# Side-chain swaps in a nanobody against a DUF1330 protein

The target is a DUF1330 domain-containing protein from Enterobacteriaceae.

Target sequence: MLHDKSAYLVGNFTITNPLLMKEYLAQAGPLVQTFGGKMVLSTDALKPLEGSAQAVFIIIQFPDMEKASSFYQSEEYAPVKQLRIEATTGGFLALTDDQSAHN

Starting nanobody, numbered sequentially along the chain: QVQLVESGGGLVQAGGSLKVSCAASGRTISDIALAWFRQAPGKEREFVSGIDYDGDTEYADSVKGRFTISRDNTKNTVSLQMDSLKPEDTAVYYCAAFDIFRSSSRRIKLIVYWGQGTQVTVSS

Co-folded model of the target and the binder:
């Protein structure tokens, strides 16, 4: 309780509508910032070495799991989420902490 | 309610050109995003090109440099000029409109409209 672990929103997907994805990012970006999130990795050229994955891979770091969960569950994000769902296919979107972190 | 009607499809020889157009009614297109998608038999529908209300454009990698999207707000149409056509471009081409409404700063709504499609066939 005396330290918070960072939380990470991890996304892997294929963009099927780049125009709509652009609108999603414009709407979602300010909301991510409002909840303290920062993009720490973004690529559209993920290369799977074992197993399968989609080409787009992102990691957004949040101050803690409460902030990350609040962003995803917020009333403001709910309609913005629909833009992403319509613009993409496959993969996953997930929240995690860093269980390897020790202080 | 937006209605979209595509036209201009047909048969063309490889290396040739064709222009498809989409006429919208029920709403002006000046403040919505428009796109072309295509679907070949047995394949999933794929994005081809799009244009937003500011005129910014997007293209699939497979058509960059060969296809050009344009919008005419006066005629309420969006068009796709297709040059250097290949047999792989054979598909039904669909016009789509992505209408985003804001009822408040906390709520937006996406409505998607599709046309019926126009067949483009490129012979080798």
């Amino acid at each position: 309780m005396l330290h918070d672990k960072s939380a990470y929103l991890v996304g892997n997907f294929t963009i099927t509508n780049p125009l709509l994805m652009k609108e999603y990012l414009a709407q979602a970006g300010p909301l991510v910032q409002t909840f303290g999130g920062k993009m720490v990795l973004s690529t559209d050229a993920l290369k799977p070495l074992e197993g399968s994955a989609q080409a787009v891979f992102i990691i957004i770091q949040f101050p803690d799991m409460e902030k990350a969960s609040s962003f995803y569950q917020s009333e403001e994000y709910a309609p913005v989420k629909q833009l992403r769902i319509e613009a993409t296919t496959g993969g996953f979107l997930a929240l995690t902490d860093d269980q390897s972190a020790h202080n | 309610q937006v209605q979209l009607v595509e036209s201009g499809g047909g048969l063309v020889q490889a290396g040739g050109s064709l222009k498809v157009s989409c006429a919208a009614s029920g709403r002006t297109i000046s403040d919505i995003a428009l796109a072309w998608f295509r679907q070949a038999p047995g394949k999933e529908r794929e994005f081809v090109s799009g244009i937003d209300y500011d005129g910014d454009t997007e293209y699939a990698d497979s058509v960059k440099g060969r296809f050009t999207i344009s919008r005419d707000n006066t005629k309420n149409t969006v068009s796709l000029q297709m040059d250097s056509l290949k047999p792989e471009d054979t598909a039904v081409y669909y016009c789509a409109a992505f209408d985003i409404f804001r009822s408040s700063s906390r709520r937006i709504k996406l409505i998607v409209y599709w046309g019926q499609g126009t067949q483009v066939t490129v012979s080798s």

All structures and binding effects described here are computed, not measured.

## E58D/L110R

The binder's E58, in CDR2, rests against target P18 and L19, while L110, in CDR3, meets target L20, L83 and E86. The mutant is predicted to bind far more weakly, and the starting design remains the running best. No reliable pose emerges. A charge among leucines and a shorter side chain at 58 could each be costly.

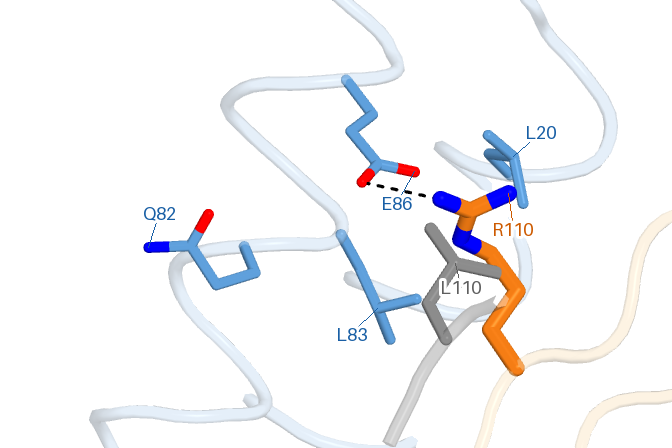
L110R near target L20, Q82, L83 and E86, with the old side chain gray, the new one orange and target residues blue. Each close-up shows one of several predicted models, with close polar atoms joined by dashes; a bond that most other predictions lack is treated as absent in the text.

## E58R/I108L

Binder E58 lies against target P18 and L19, and I108, in CDR3, against target P79, V80 and L83. The result is a large predicted loss, and both swaps are dropped. The model cannot place this binder with confidence. Charge reversal at 58, near target K22, seems the harsher change, but it is not isolated.

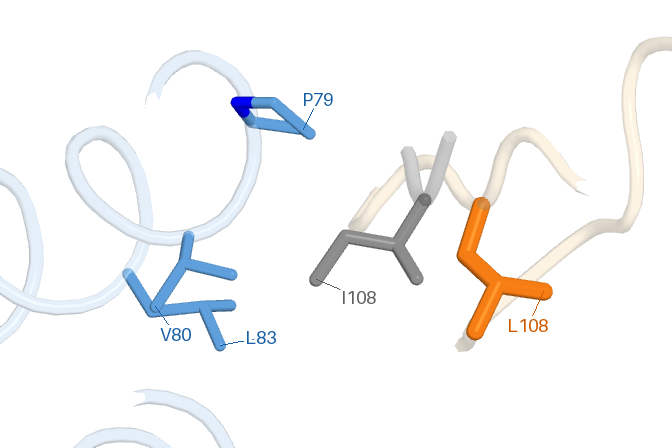
I108L laid onto the earlier pose, with target P79, V80 and L83.

## Y53R

Binder Y53, in CDR2, has no consistent contact with the target. The mutant is superior by the score and becomes the running best. R53 makes no lasting contact here either, so the contacts do not explain the gain.

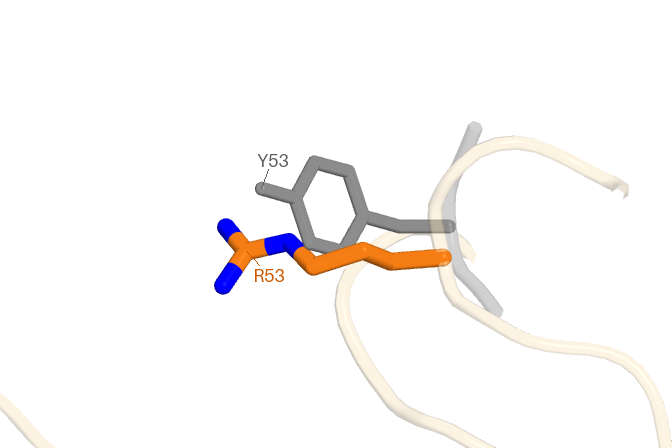
Y53R, with no target residue close enough to draw.

## V112T

In CDR3, binder V112 leans on target E86. The mutant is predicted to bind more tightly, and T112 is carried forward with R53. Threonine no longer holds the contact. A polar group of similar size may suit the edge of an acidic side chain better than valine does.

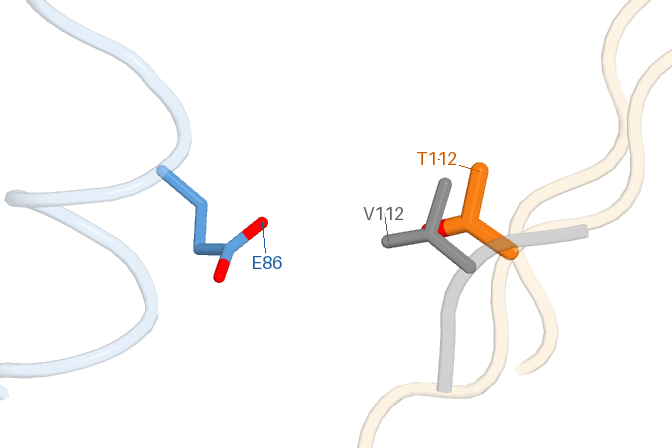
V112T beside target E86.

## L34N/I100L

Binder L34, in CDR1, only grazes target L19, and I100, in CDR3, lies against target E23. The pair gives a predicted loss and is not kept. Both contacts persist, and binder F98 even picks up target L19, so the contacts offer no clear cause.

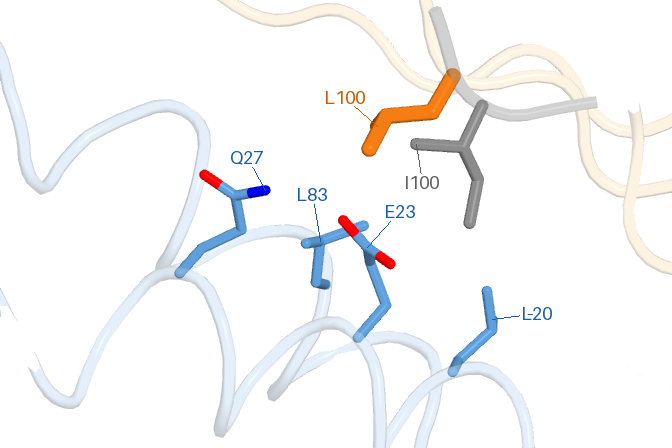
I100L among target L20, E23, Q27 and L83.

## E58F/I108L

In the running best, binder E58 rests on target P18 alone, and I108 on target P79, V80 and L83. This mutant is superior by the score, and both swaps join R53 and T112.

F58 spreads across target P18, L19 and K22. L108 keeps the isoleucine's partners and adds Q27, while binder I100 now reaches L83. An aromatic ring plausibly suits the nonpolar surface of proline, leucine and the lysine stem better than a charged group does. The same I108L accompanied a large loss with R58, which suggests that position 58 matters, although the gain belongs to the pair.

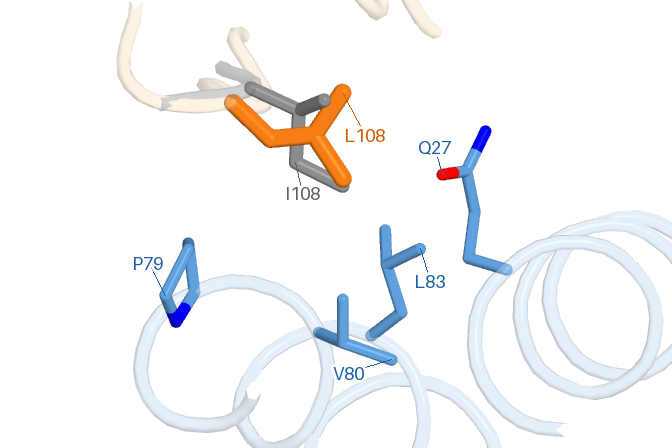
I108L with target Q27, P79, V80 and L83.

## D56H

Binder D56, in CDR2, forms a salt bridge with target K22. Histidine here is predicted to bind much more weakly, so aspartate stays. The nanobody adopts a different pose, with H56 against target K67. The negative charge at 56 probably helps fix the original orientation.

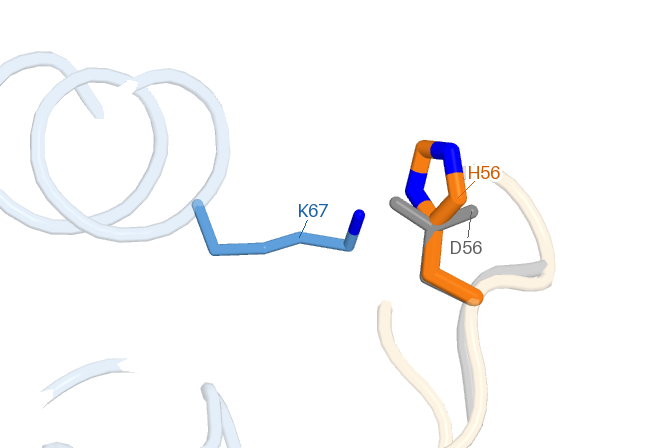
D56H near target K67, with the old binder laid onto the new pose.

## D54T

Nearby in CDR2, binder D54 also pairs with target K22. The score is about level, and the running best stands. T54 merely brushes the lysine. This bridge appears dispensable, perhaps because binder D52 and D56 remain to balance the charge.

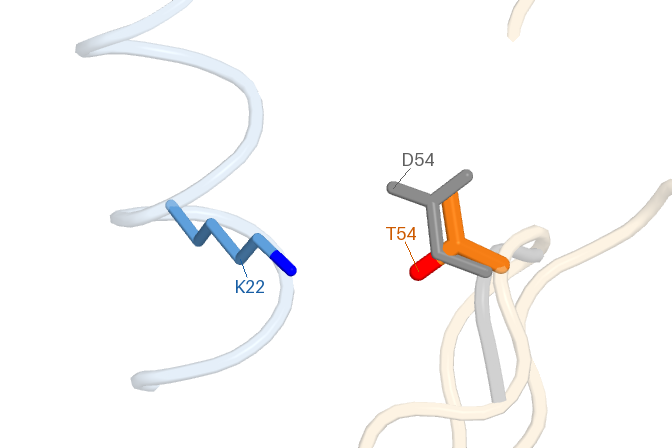
D54T beside target K22.

## R107V

Binder R107, in CDR3, lightly touches target E75, A78 and P79. Predicted binding hardly changes, and the swap is not adopted. V107 has no regular partner, but binder R106 now contacts target E75 and E76, with a salt bridge to E75. The neighboring arginine may make up for whatever is lost.

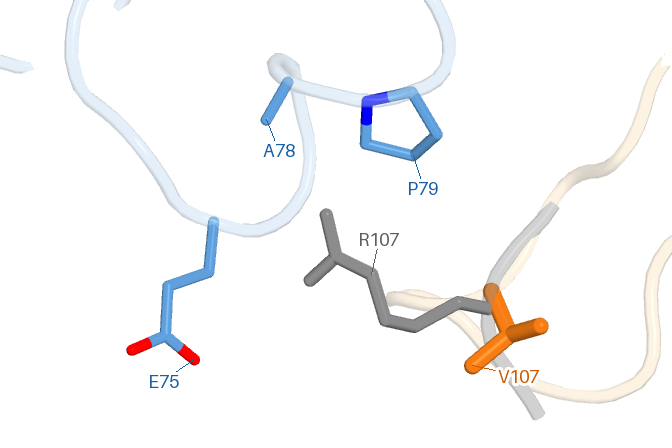
R107V with target E75, A78 and P79.

## I51L

Binder I51, in CDR2, makes only glancing contact with target L19. The mutant is roughly tied with the running best, which is retained. L51 is just as marginal, as might be expected of a conservative swap. Elsewhere, binder framework residue F47 gains target N17, while I100 loses target L83.

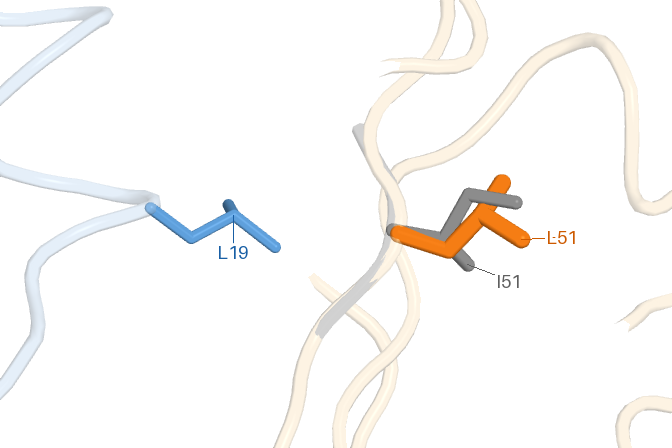
I51L near target L19.

## I32R/F98Y

Binder I32, in CDR1, has no stable target contact, and F98, in CDR3, sits against target L20. There is no appreciable predicted gain or loss, and neither swap is kept.

R32 also finds no partner. Y98 hydrogen-bonds to target N17 and covers L19 and L20, and binder F47 reaches N17. However, binder I100 loses target L83, and L110 loses target L20 and E86. The new contacts may simply be offset by looser packing nearby.

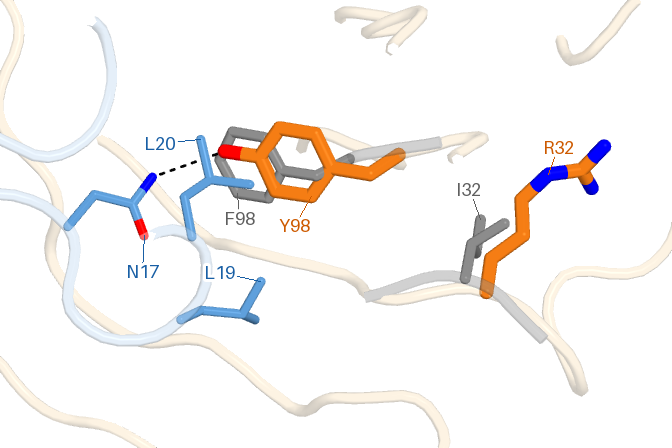
F98Y and I32R, with target N17, L19 and L20.

## R107I

Binder R107 skims target E75, A78 and P79. With isoleucine, predicted binding is essentially unchanged, so the running best holds. I107 keeps none of these contacts, and binder I100 loses target L83, while R106 forms salt bridges to E75 and E76. As with valine, the arginine at 107 seems replaceable.

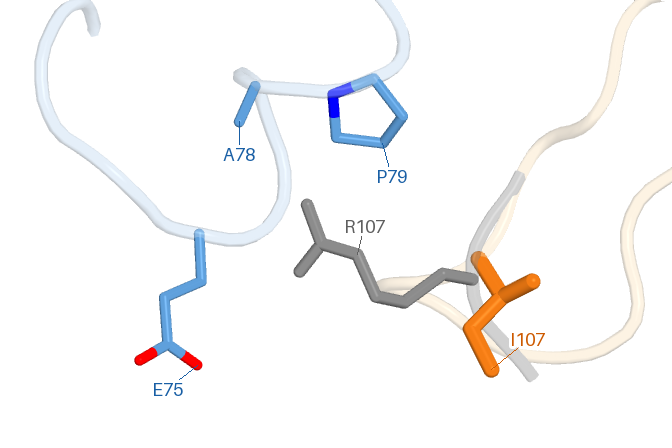
R107I with target E75, A78 and P79.

## A33Y/R53N

Binder A33, in CDR1, lies against target L19, and R53 forms a salt bridge with target E23 in the current running best. The mutant is far inferior by the score and is discarded.

Y33 keeps L19 and adds packing and a hydrogen bond to E23, whereas N53 loses its hold on the target. A neutral hydrogen bond may be a poor substitute for the charge pair, or tyrosine may crowd the space that alanine fits. This mutant cannot separate the two.

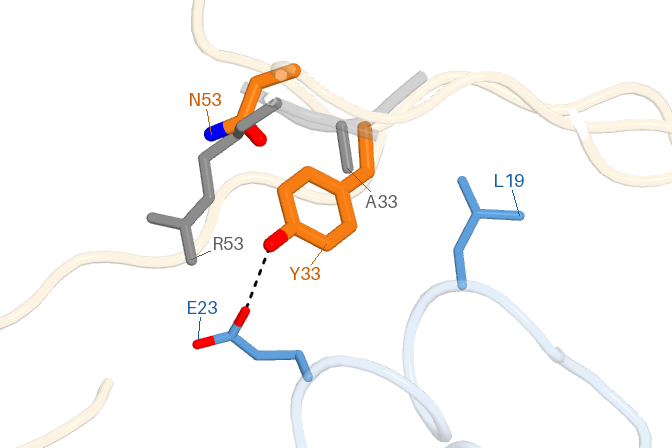
A33Y and R53N, with target L19 and E23.

## L34Y

Binder L34 has only a faint contact with target L19. Tyrosine leaves the score about where it was and is not carried forward. Y34 is equally peripheral, while binder F47 gains target N17 and I100 loses L83. The extra bulk apparently adds no useful surface.

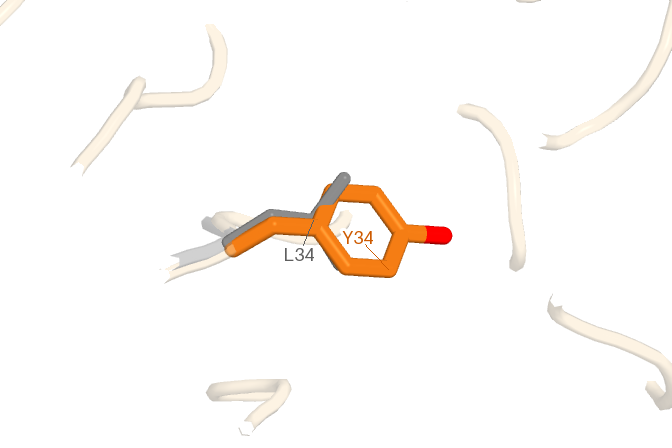
L34Y, with no target residue near enough to show.

## L34G

This swap removes the side chain of binder L34, at the fringe of target L19. The predicted effect is again negligible, and leucine stays. G34 still grazes L19, with the same shifts at binder F47 and I100. Tolerance of both tyrosine and glycine suggests that side-chain size here matters little to the interface.

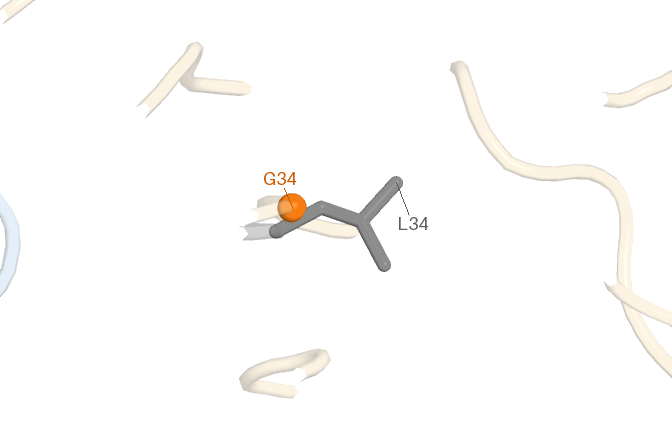
L34G, with no target residue within drawing range.

## I100L/L108P

Binder I100 rests against target E23 and L83, and L108 against target Q27, P79, V80 and L83. The mutant is predicted to bind more weakly and is set aside.

L100 trades its partners for Q27, and P108 retains only P79, although binder F47 gains target N17. Reduced coverage of V80 and L83 is a likely cause, and proline may also constrain the loop. I100L appears in both this loss and the one with L34N, which casts suspicion on it, but it is never tested alone.

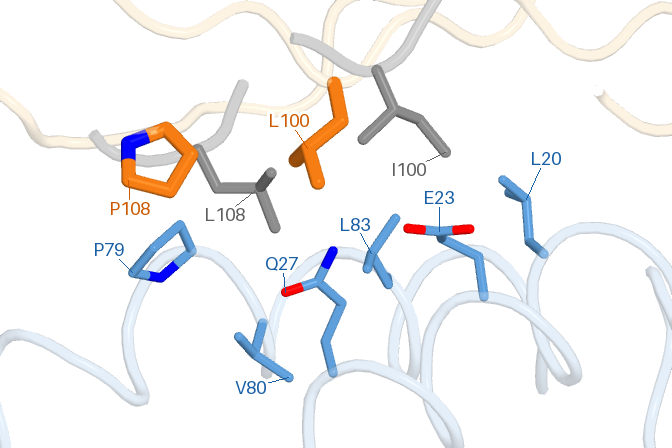
I100L and L108P among target L20, E23, Q27, P79, V80 and L83.

## The overall best design

The best design carries Y53R/E58F/I108L/V112T. It is far superior to the start by the score, and its interface is modelled with confidence.

Final sequence: QVQLVESGGGLVQAGGSLKVSCAASGRTISDIALAWFRQAPGKEREFVSGIDRDGDTFYADSVKGRFTISRDNTKNTVSLQMDSLKPEDTAVYYCAAFDIFRSSSRRLKLITYWGQGTQVTVSS

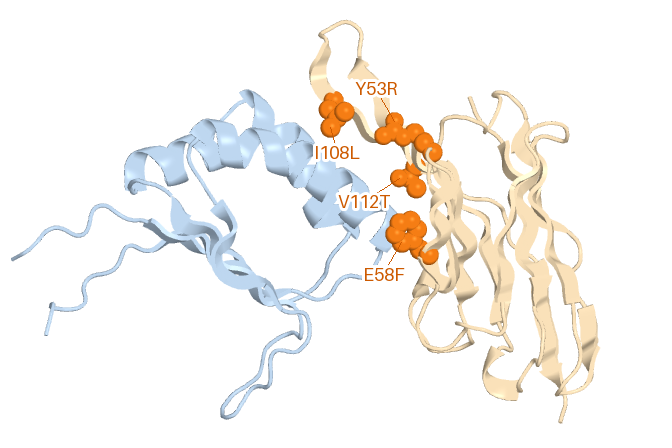
The final complex, with the target pale blue, the binder pale orange and the side chains that differ from the start as orange spheres.

## What the target wants from a binder

The predictions favor nonpolar cover over two helical stretches of the target. Around P18, L19 and L20, this comes from binder A33 and the aromatic F47, F58 and F98. Around P79, V80 and L83, it comes from the aliphatic L108, supported at L83 by I100 and L110, the latter also reaching L20.

They also favor matching the target's charges. K22 pairs with binder D52, D54 and D56, and the acid at 56 matters much more than the one at 54. E23 pairs with binder R53. At binder position 112, threonine is preferred to valine, while positions 34, 51 and 107 show little preference among the single swaps tried.

The clearest change to avoid is D56H. Charged residues at 58 or 110, leucine at 100, proline at 108 and the combination A33Y/R53N also warrant caution, though their predicted losses all come from paired swaps. An added hydrogen bond alone is no assurance of a predicted gain when existing packing or a salt bridge is lost with it.